The target was the recombination protein RecR from Pseudomonadota.

Target sequence: MKNNIPAELTKSINALAKLPGVGRVSAKRAVLHMLQDKSLIANLVENLTALEQNITTCQVCGNIATSEICDICQDEQRDSKLLCVVEGVSQLWAMESAESFGGKYFVLNGLLNALEGKGPDEIGITKLINLVQQNKVEEVILAISASVDGQTTTHVIAESLQTCDNVQVTSLAKGIPVGAGLDYMDSGTLFLALKNRNSL

Starting nanobody, numbered sequentially like the target: QVQLQESGGGLVQPGGSLRLSCAASGSTFSRFHFGWYRQDPGKGRELVALILSNGSTEYAGSVKGRFTISRDNAKNTVYLEMSSLKPEDTAVYYCNAEDGYRLRPEGEFWGQGTQVTVSS

Here is the predicted structure of the unmutated complex.
Amino acid sequence: MKNNIPAELTKSINALAKLPGVGRVSAKRAVLHMLQDKSLIANLVENLTALEQNITTCQVCGNIATSEICDICQDEQRDSKLLCVVEGVSQLWAMESAESFGGKYFVLNGLLNALEGKGPDEIGITKLINLVQQNKVEEVILAISASVDGQTTTHVIAESLQTCDNVQVTSLAKGIPVGAGLDYMDSGTLFLALKNRNSL
Amino acid sequence: QVQLQESGGGLVQPGGSLRLSCAASGSTFSRFHFGWYRQDPGKGRELVALILSNGSTEYAGSVKGRFTISRDNAKNTVYLEMSSLKPEDTAVYYCNAEDGYRLRPEGEFWGQGTQVTVSS
Repeated sequence: MKNNIPAELTKSINALAKLPGVGRVSAKRAVLHMLQDKSLIANLVENLTALEQNITTCQVCGNIATSEICDICQDEQRDSKLLCVVEGVSQLWAMESAESFGGKYFVLNGLLNALEGKGPDEIGITKLINLVQQNKVEEVILAISASVDGQTTTHVIAESLQTCDNVQVTSLAKGIPVGAGLDYMDSGTLFLALKNRNSL
Repeated sequence: QVQLQESGGGLVQPGGSLRLSCAASGSTFSRFHFGWYRQDPGKGRELVALILSNGSTEYAGSVKGRFTISRDNAKNTVYLEMSSLKPEDTAVYYCNAEDGYRLRPEGEFWGQGTQVTVSS
């Protein structure tokens, strides 16, 4: 084949290949498959457009929302004094699917990482501290991975919360997989990890 | 507030079966998590079985395959079906309820306990 691959193909392949877990070979397969059934393209474009236009981030906690404030933050039956900090929305969804936690959440924008330019403000620690003070939160539960970045993030959050009066900081029981591992934990194990959480 | 009343304890021979019941009073039964705990004299309470509001269950390793926890939301009752009983299962069994919306001490309730004795 002479080097005349249409630019539309190359741009689409390159765009898909930027996604986590999608290599250039897989992206090429996907694009070529869609050309065999263009209704897949039309449907995908429509759904991705709706996603971009209608999904937002909760101004209070950083959860995915369809309005300025998510359904969890608006739920008056939940314990507003108990705040669980998670590293991403996937972990929030895992906790909610287990139906074992009745407090509220704060969603970090990932973990501290100097190489990626993710400092305290970028991942939302300042906003977390303000939320704890404003809502007079009595306990912050850290559900953050035990990786190097996760331990660093946990330490910085715990240190920053020392400026807040009457706030207990806890973490899930040791040996519990957090971060991506929460997605695979059954409801009973998650409930017991919350119940048996450790003071920091 | 929730009040819990256990029943169904008693004396049984090794290998025998018992069914414990825990009747709960309260209009919010369906959102509560329930558990059976047991306690030997001088020791803390040990989790035996757990059933969440969504029906998910968890068991202590020592009772897996022999005990079954269940809940009947229409009757506001939690059950522990105990089979293949061993002398080691002798204890006071307590029903526990925890409000799924209040994972704190004031949202936790205990029954008075029922004695299970496994002896020849």

None of these binders was made or assayed, so every structure and outcome here is a computed prediction.

Trial 1 mutated the starting nanobody, the first template, from R to Q at position 31 (CDR1), N to Q at 54 (CDR2) and R to K at 104 (CDR3). The predicted stability of the complex was essentially unchanged, and the template stayed. Position 31 had no steady contact either way. Q54 gained a hydrogen bond to target S187, while K104 kept arginine's salt bridge to target D79 but lost the one to E138. These changes may have offset each other.

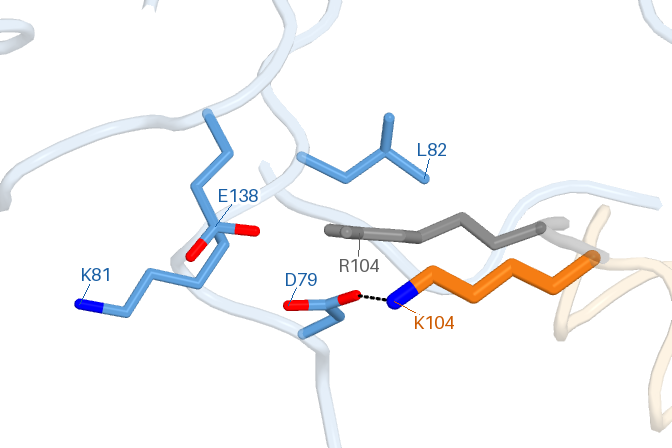
R to K at position 104 near target D79, K81, L82 and E138, with the old side chain gray, the new one orange and target residues blue. In every panel, a dashed line is a polar contact in that particular model; the text goes by what most predictions agree on, which may be fewer bonds.

Trial 2 changed G to K at position 100 and L to M at 103, both in CDR3. The pair was predicted to stabilize the complex greatly and became the template. K100 retained glycine's backbone hydrogen bond with target G102. M103 kept leucine's contacts with target F191, L194 and R197 and also reached F101, perhaps because the flexible methionine fitted this hydrophobic patch better. Binder H33 and Y101 gained hydrogen bonds to the backbone of target S100 and D79, respectively. Neither mutation was tested alone.

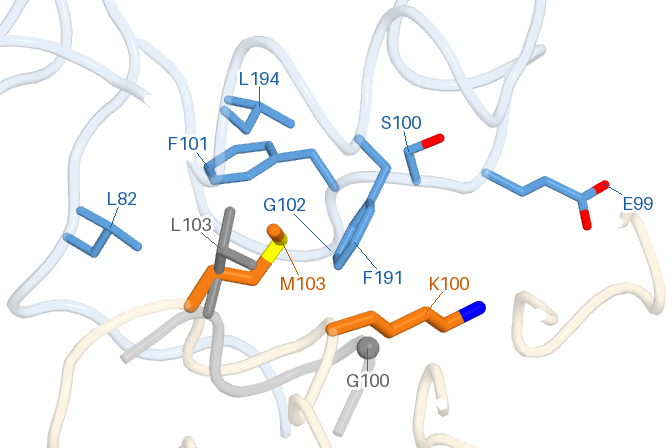
L to M at position 103 and G to K at 100, with target S100, F101, G102, F191 and L194.

Trial 3 combined R to K at position 31, S to D at 53 (CDR2) and Y to F at 101 (CDR3). These were predicted to destabilize the complex and were dropped. Positions 31 and 53 had little contact before or after. The binder's new phenylalanine still lay against target Q77, R78 and G102, but its backbone no longer bonded to D79. Placing D53 near the like-charged target E99 may also have hurt.

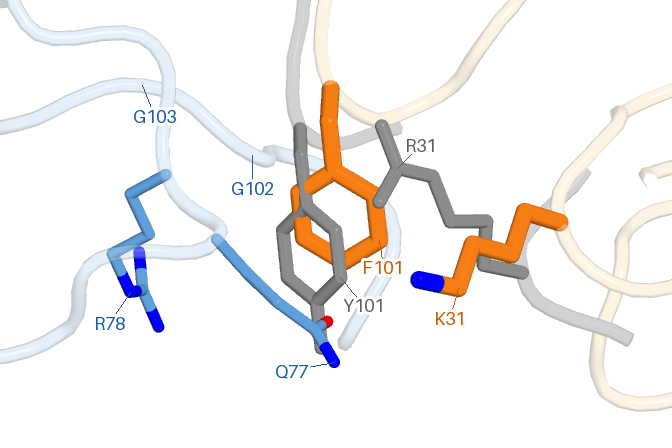
Y to F at position 101 and R to K at 31, with target Q77, R78, G102 and G103.

In trial 4, R went to D at position 31, K to Y at 100 and R to K at 104. A large destabilization was predicted, so the template was retained. D31 only grazed target Q77, and K104 traded a salt bridge with target E139 for one with D79. Y100 spread across target residues 99 to 102, but binder H33 lost its hold on target S100. The bulky ring may have displaced it, so added contact did not mean a better fit.

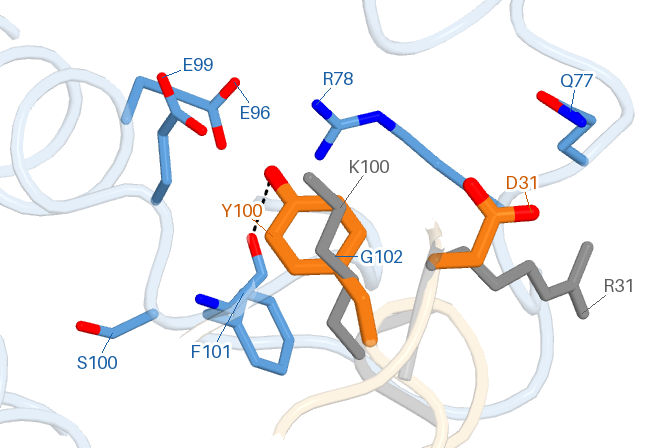
K to Y at position 100 and R to D at 31, with target Q77, E99, S100, F101 and G102.

Trial 5 introduced L to Y at position 50 and E to D at 58 in CDR2, with R to K at 102 in CDR3. Predicted stability hardly moved, and none was kept. Y50 covered target F191 and L192 as leucine had, and added G188, suggesting room for a ring. The shorter D58 lost contact with the target, giving up packing on G188 but also escaping the like charge of D186. K102 rested on target D79 as arginine had.

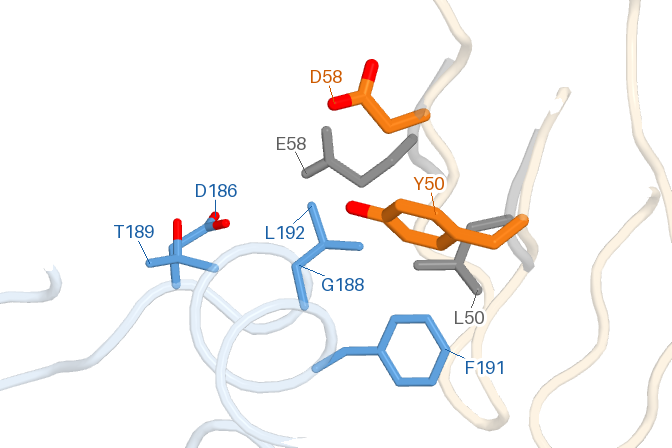
L to Y at position 50 and E to D at 58, with target D186, G188, F191 and L192.

Trial 6 paired L to I at position 50 with Y to T at 101. The variant was predicted to destabilize the complex severely and was discarded. I50 preserved the hydrophobic contacts with target F191 and L192. T101, however, lost the tyrosine's packing against target Q77, R78 and G102 and its backbone bond to D79. Threonine was probably too small to span these loops.

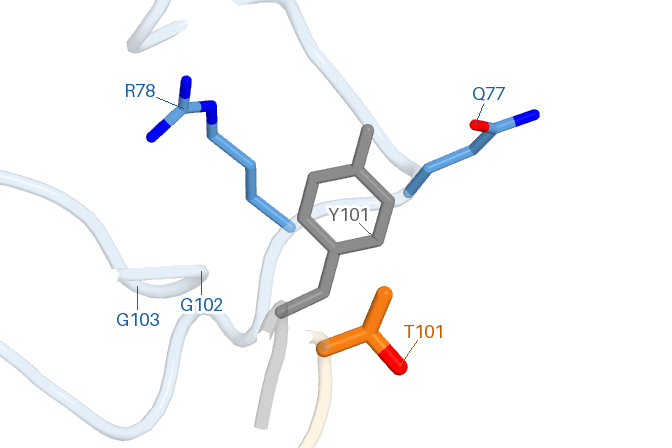
Y to T at position 101, with target Q77, R78, G102 and G103.

Trial 7 made L to W at position 50 and Y to L at 101. This was predicted to destabilize the complex strongly, leaving the template in place. W50 stayed on target F191 and L192 and extended to K195, whereas L101 held only target Q77. A greasy side chain seemed a poor substitute for the broad tyrosine ring, though the large tryptophan may have contributed.

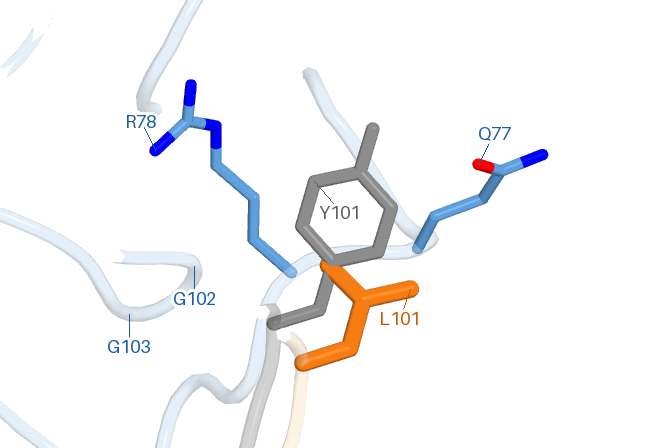
Y to L at position 101, with target Q77, R78, G102 and G103.

The mutations in trial 8 were L to F at position 50, S to N at 53 and R to L at 104. They were predicted to destabilize the complex greatly and were rejected. No reliable binding pose emerged, so the new contacts were unknown. In the template, R104 had lain on target L82 and paired with E138 and E139. Leucine cannot form salt bridges, making the lost charge a plausible cause.

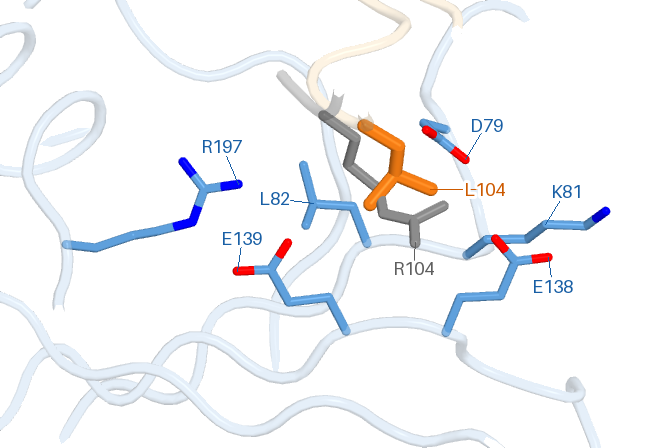
R to L at position 104, with target D79, L82, E138 and E139.

Trial 9 replaced H with R at position 33 (CDR1) and E with Q at 58. The prediction was a major destabilization, and neither was adopted. The model could not place this binder with confidence. H33 had sat against target S100 and F191, hydrogen bonding to the S100 backbone, and a long, charged arginine may not have fitted there. Position 58 had already tolerated losing its contacts, so it was the less likely cause.

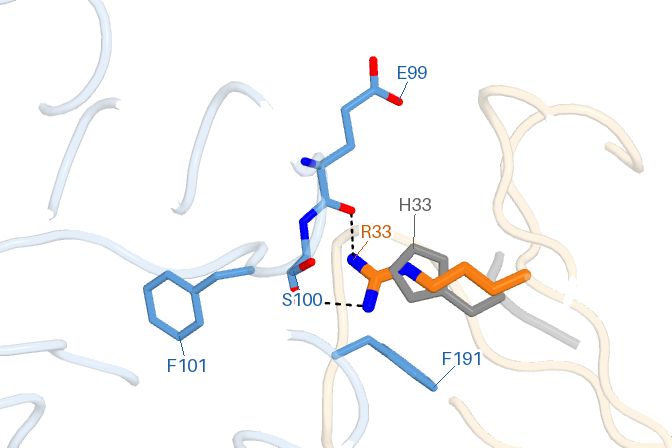
H to R at position 33, with target E99, S100, F101 and F191.

Trial 10 changed L to D at position 52 (CDR2) and M to D at 103. Together they were predicted to destabilize the complex sharply, and the template stood. The resulting pose was too uncertain to interpret. L52 had packed against target S187 and F191, and M103 against F101, F191 and L194. Burying carboxylates on these largely nonpolar surfaces would probably cost their bound water with little in return.

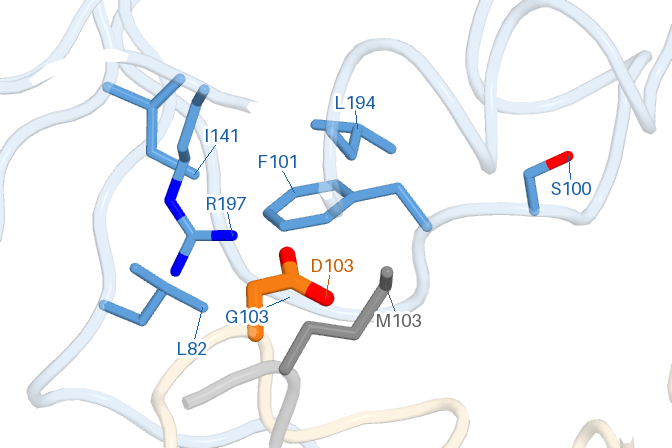
M to D at position 103, overlaid on the template's pose, with target L82, F101, L194 and R197.

Trial 11 brought together L to I at position 52, E to K at 58 and E to F at 98 (CDR3). The set was predicted to stabilize the complex and became the new template. I52 added target G188 to its contacts with S187 and F191. K58 removed the like-charge pairing with target D186, packed on L192 and hydrogen bonded to T189. F98 gave up a salt bridge with target K195 but lay against both that residue and F191, while binder Y37 regained a hydrogen bond to K195. Fuller coverage of this helix may explain the gain, which no single mutation could claim.

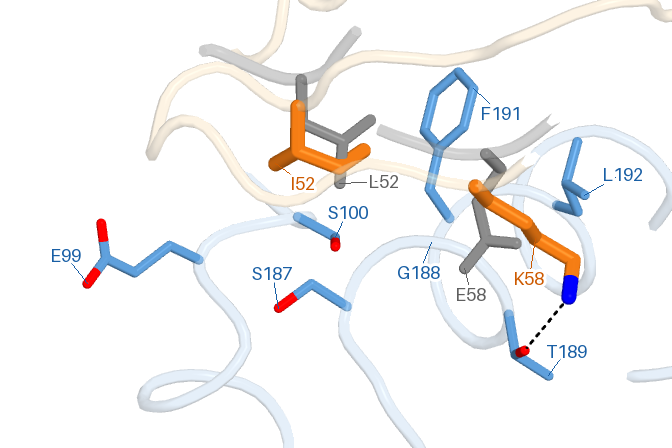
L to I at position 52 and E to K at 58, with target S187, G188, T189, F191 and L192.

Trial 12 tested N to Y at position 54 and S to T at 56, both in CDR2. These were predicted to destabilize the complex and were set aside. Y54 touched target E99 as asparagine had, and T56 made firmer contact with target S187. The contacts did not explain the loss.

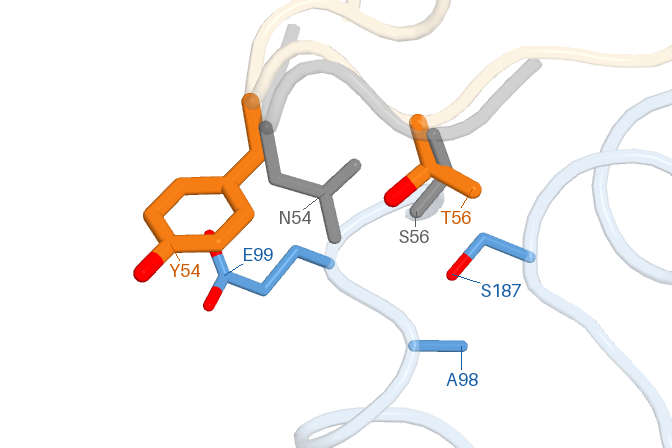
N to Y at position 54 and S to T at 56, with target A98, E99 and S187.

Trial 13 made N to H at position 54 and K to H at both 58 and 100. The complex was predicted to be about as stable as before, so the template stayed. H54 remained on target E99, while H58 kept only target L192. H100 hydrogen bonded to the backbone of target F101 instead of E99. Binder H33 lost target S100, as in trial 4, so that loss alone probably did not explain the earlier result. Neither lysine appeared essential.

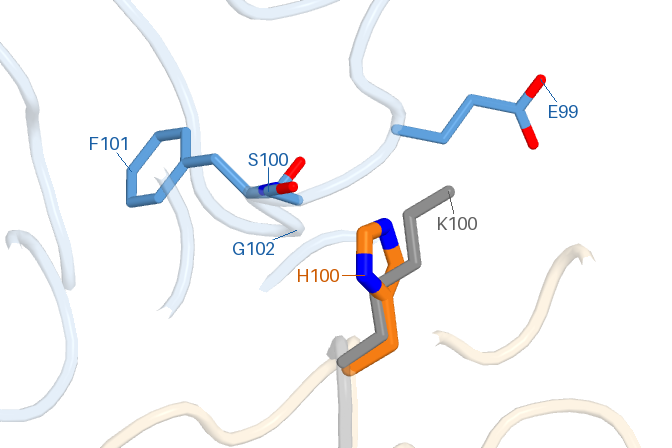
K to H at position 100, with target E99, S100, F101 and G102.

In trial 14, F became T at position 98 and Y became T at 101. Destabilization was predicted, and both were dropped. T98 kept target F191 but no longer packed on K195, and T101 kept Q77 but lost R78 and G102. The small side chains probably left uncovered the surface that the two rings had buried.

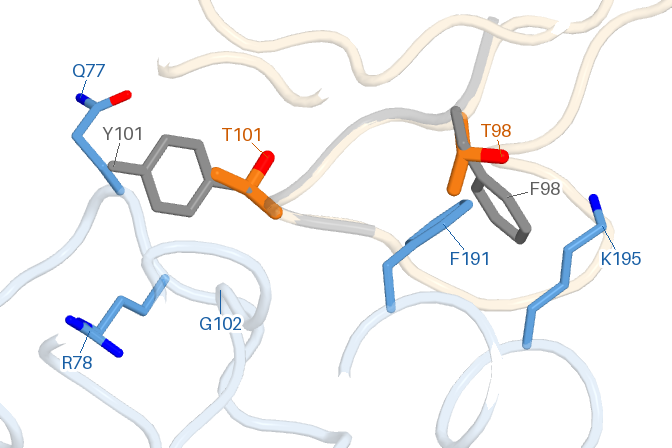
Y to T at position 101 and F to T at 98, with target Q77, R78, G102, F191 and K195.

Trial 15 restored three starting residues, with F to E at position 98, K to G at 100 and M to L at 103. The reversion was predicted to destabilize the complex and was not kept. E98 recovered its salt bridge to target K195, and L103 matched methionine's contacts, including target F101. G100 retained only the backbone bond to target G102, losing the lysine's bond to E99 and its packing. This suggested that a side chain at 100 helped, although the three effects were not separated.

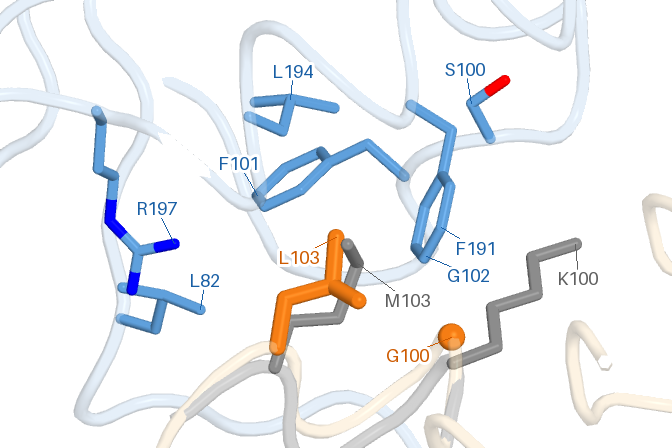
M to L at position 103 and K to G at 100, with target F101, G102, F191 and L194.

Trial 16 combined H to K at position 33 with I to L at 52. The pair was predicted to destabilize the complex greatly and was discarded. No dependable pose was found. Leucine at 52 had served in earlier templates, which pointed to K33. Like arginine, lysine probably could not reproduce the compact histidine's fit against target S100 and F191.

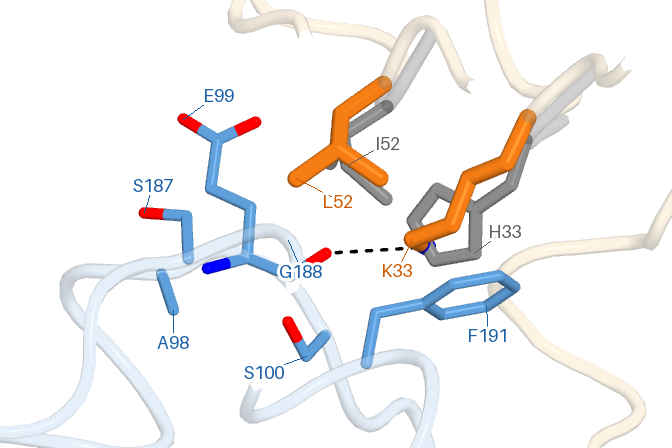
I to L at position 52 and H to K at 33, with target S100, S187, G188 and F191.

Trial 17 mutated R to F at position 31 and I to D at 52. A steep loss of stability was predicted, and the template was kept. F31 gained packing on target Q77. D52 hydrogen bonded to target S187 but abandoned the isoleucine's packing on S187, G188 and F191. As in trial 10, aspartate seemed ill suited to a position beside an aromatic ring.

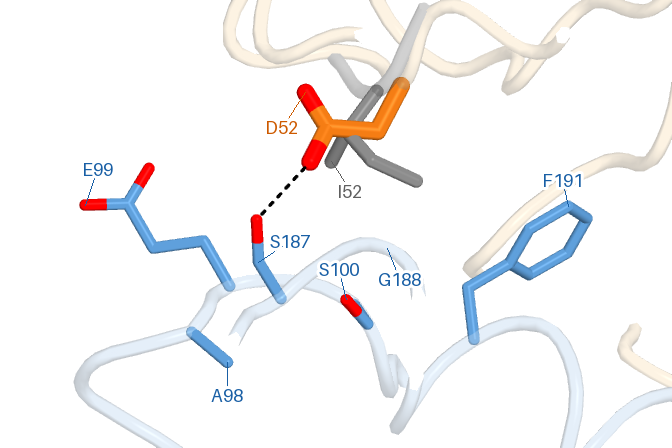
I to D at position 52, with target S187, G188 and F191.

Trial 18 made L to K at position 50, F to H at 98 and Y to V at 101. These were predicted to destabilize the complex severely and were rejected. The binder's placement was uncertain. K50 put a charge where leucine had covered target G188, F191 and L192, while H98 and V101 shrank two aromatic contacts. Any of these could have contributed.

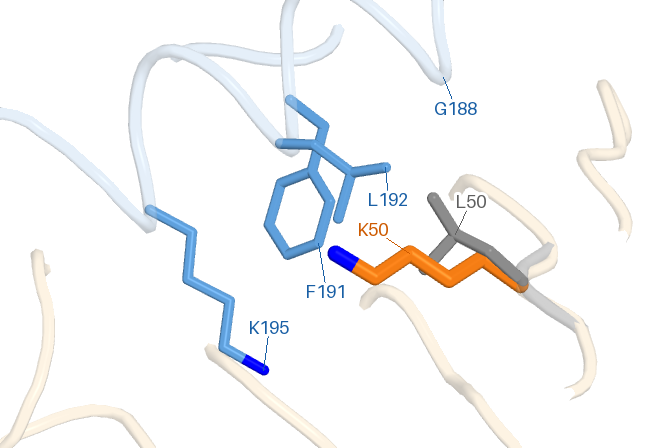
L to K at position 50, overlaid on the template's pose, with target G188, F191, L192 and K195.

The best design was the template from trial 11, carrying I52, K58, F98, K100 and M103. It had a confidently modelled interface and was predicted to form a far more stable complex than the starting nanobody.

Final sequence: QVQLQESGGGLVQPGGSLRLSCAASGSTFSRFHFGWYRQDPGKGRELVALIISNGSTKYAGSVKGRFTISRDNAKNTVYLEMSSLKPEDTAVYYCNAFDKYRMRPEGEFWGQGTQVTVSS

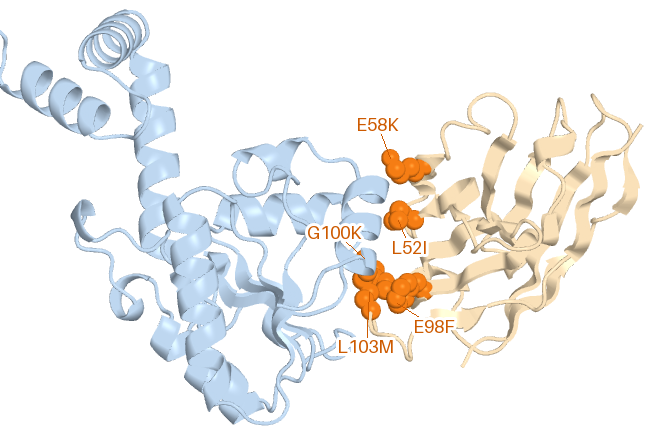
The final complex, with the target pale blue, the binder pale orange and side chains that differ from the start as orange spheres.

Overall, the predictions favored hydrophobic coverage of the target helix around F191, L192 and L194, supplied by binder L47, L50, I52, F98 and M103. Target K195 was held by binder Y37 and E108. Along the target's loops, the preferred binder residues were histidine at 33 against S100, lysine or histidine at 100 beside F101 and G102, tyrosine at 101 across Q77 and R78, and a positive charge at 104 near D79 and E138. Position 58 was more permissive, with lysine in the best design. Because mutations came in groups, these preferences remain inferences. The predictions argued against charged residues at binder positions 50, 52 and 103, long basic side chains at 33, smaller replacements for Y101 and loss of the charge at 104.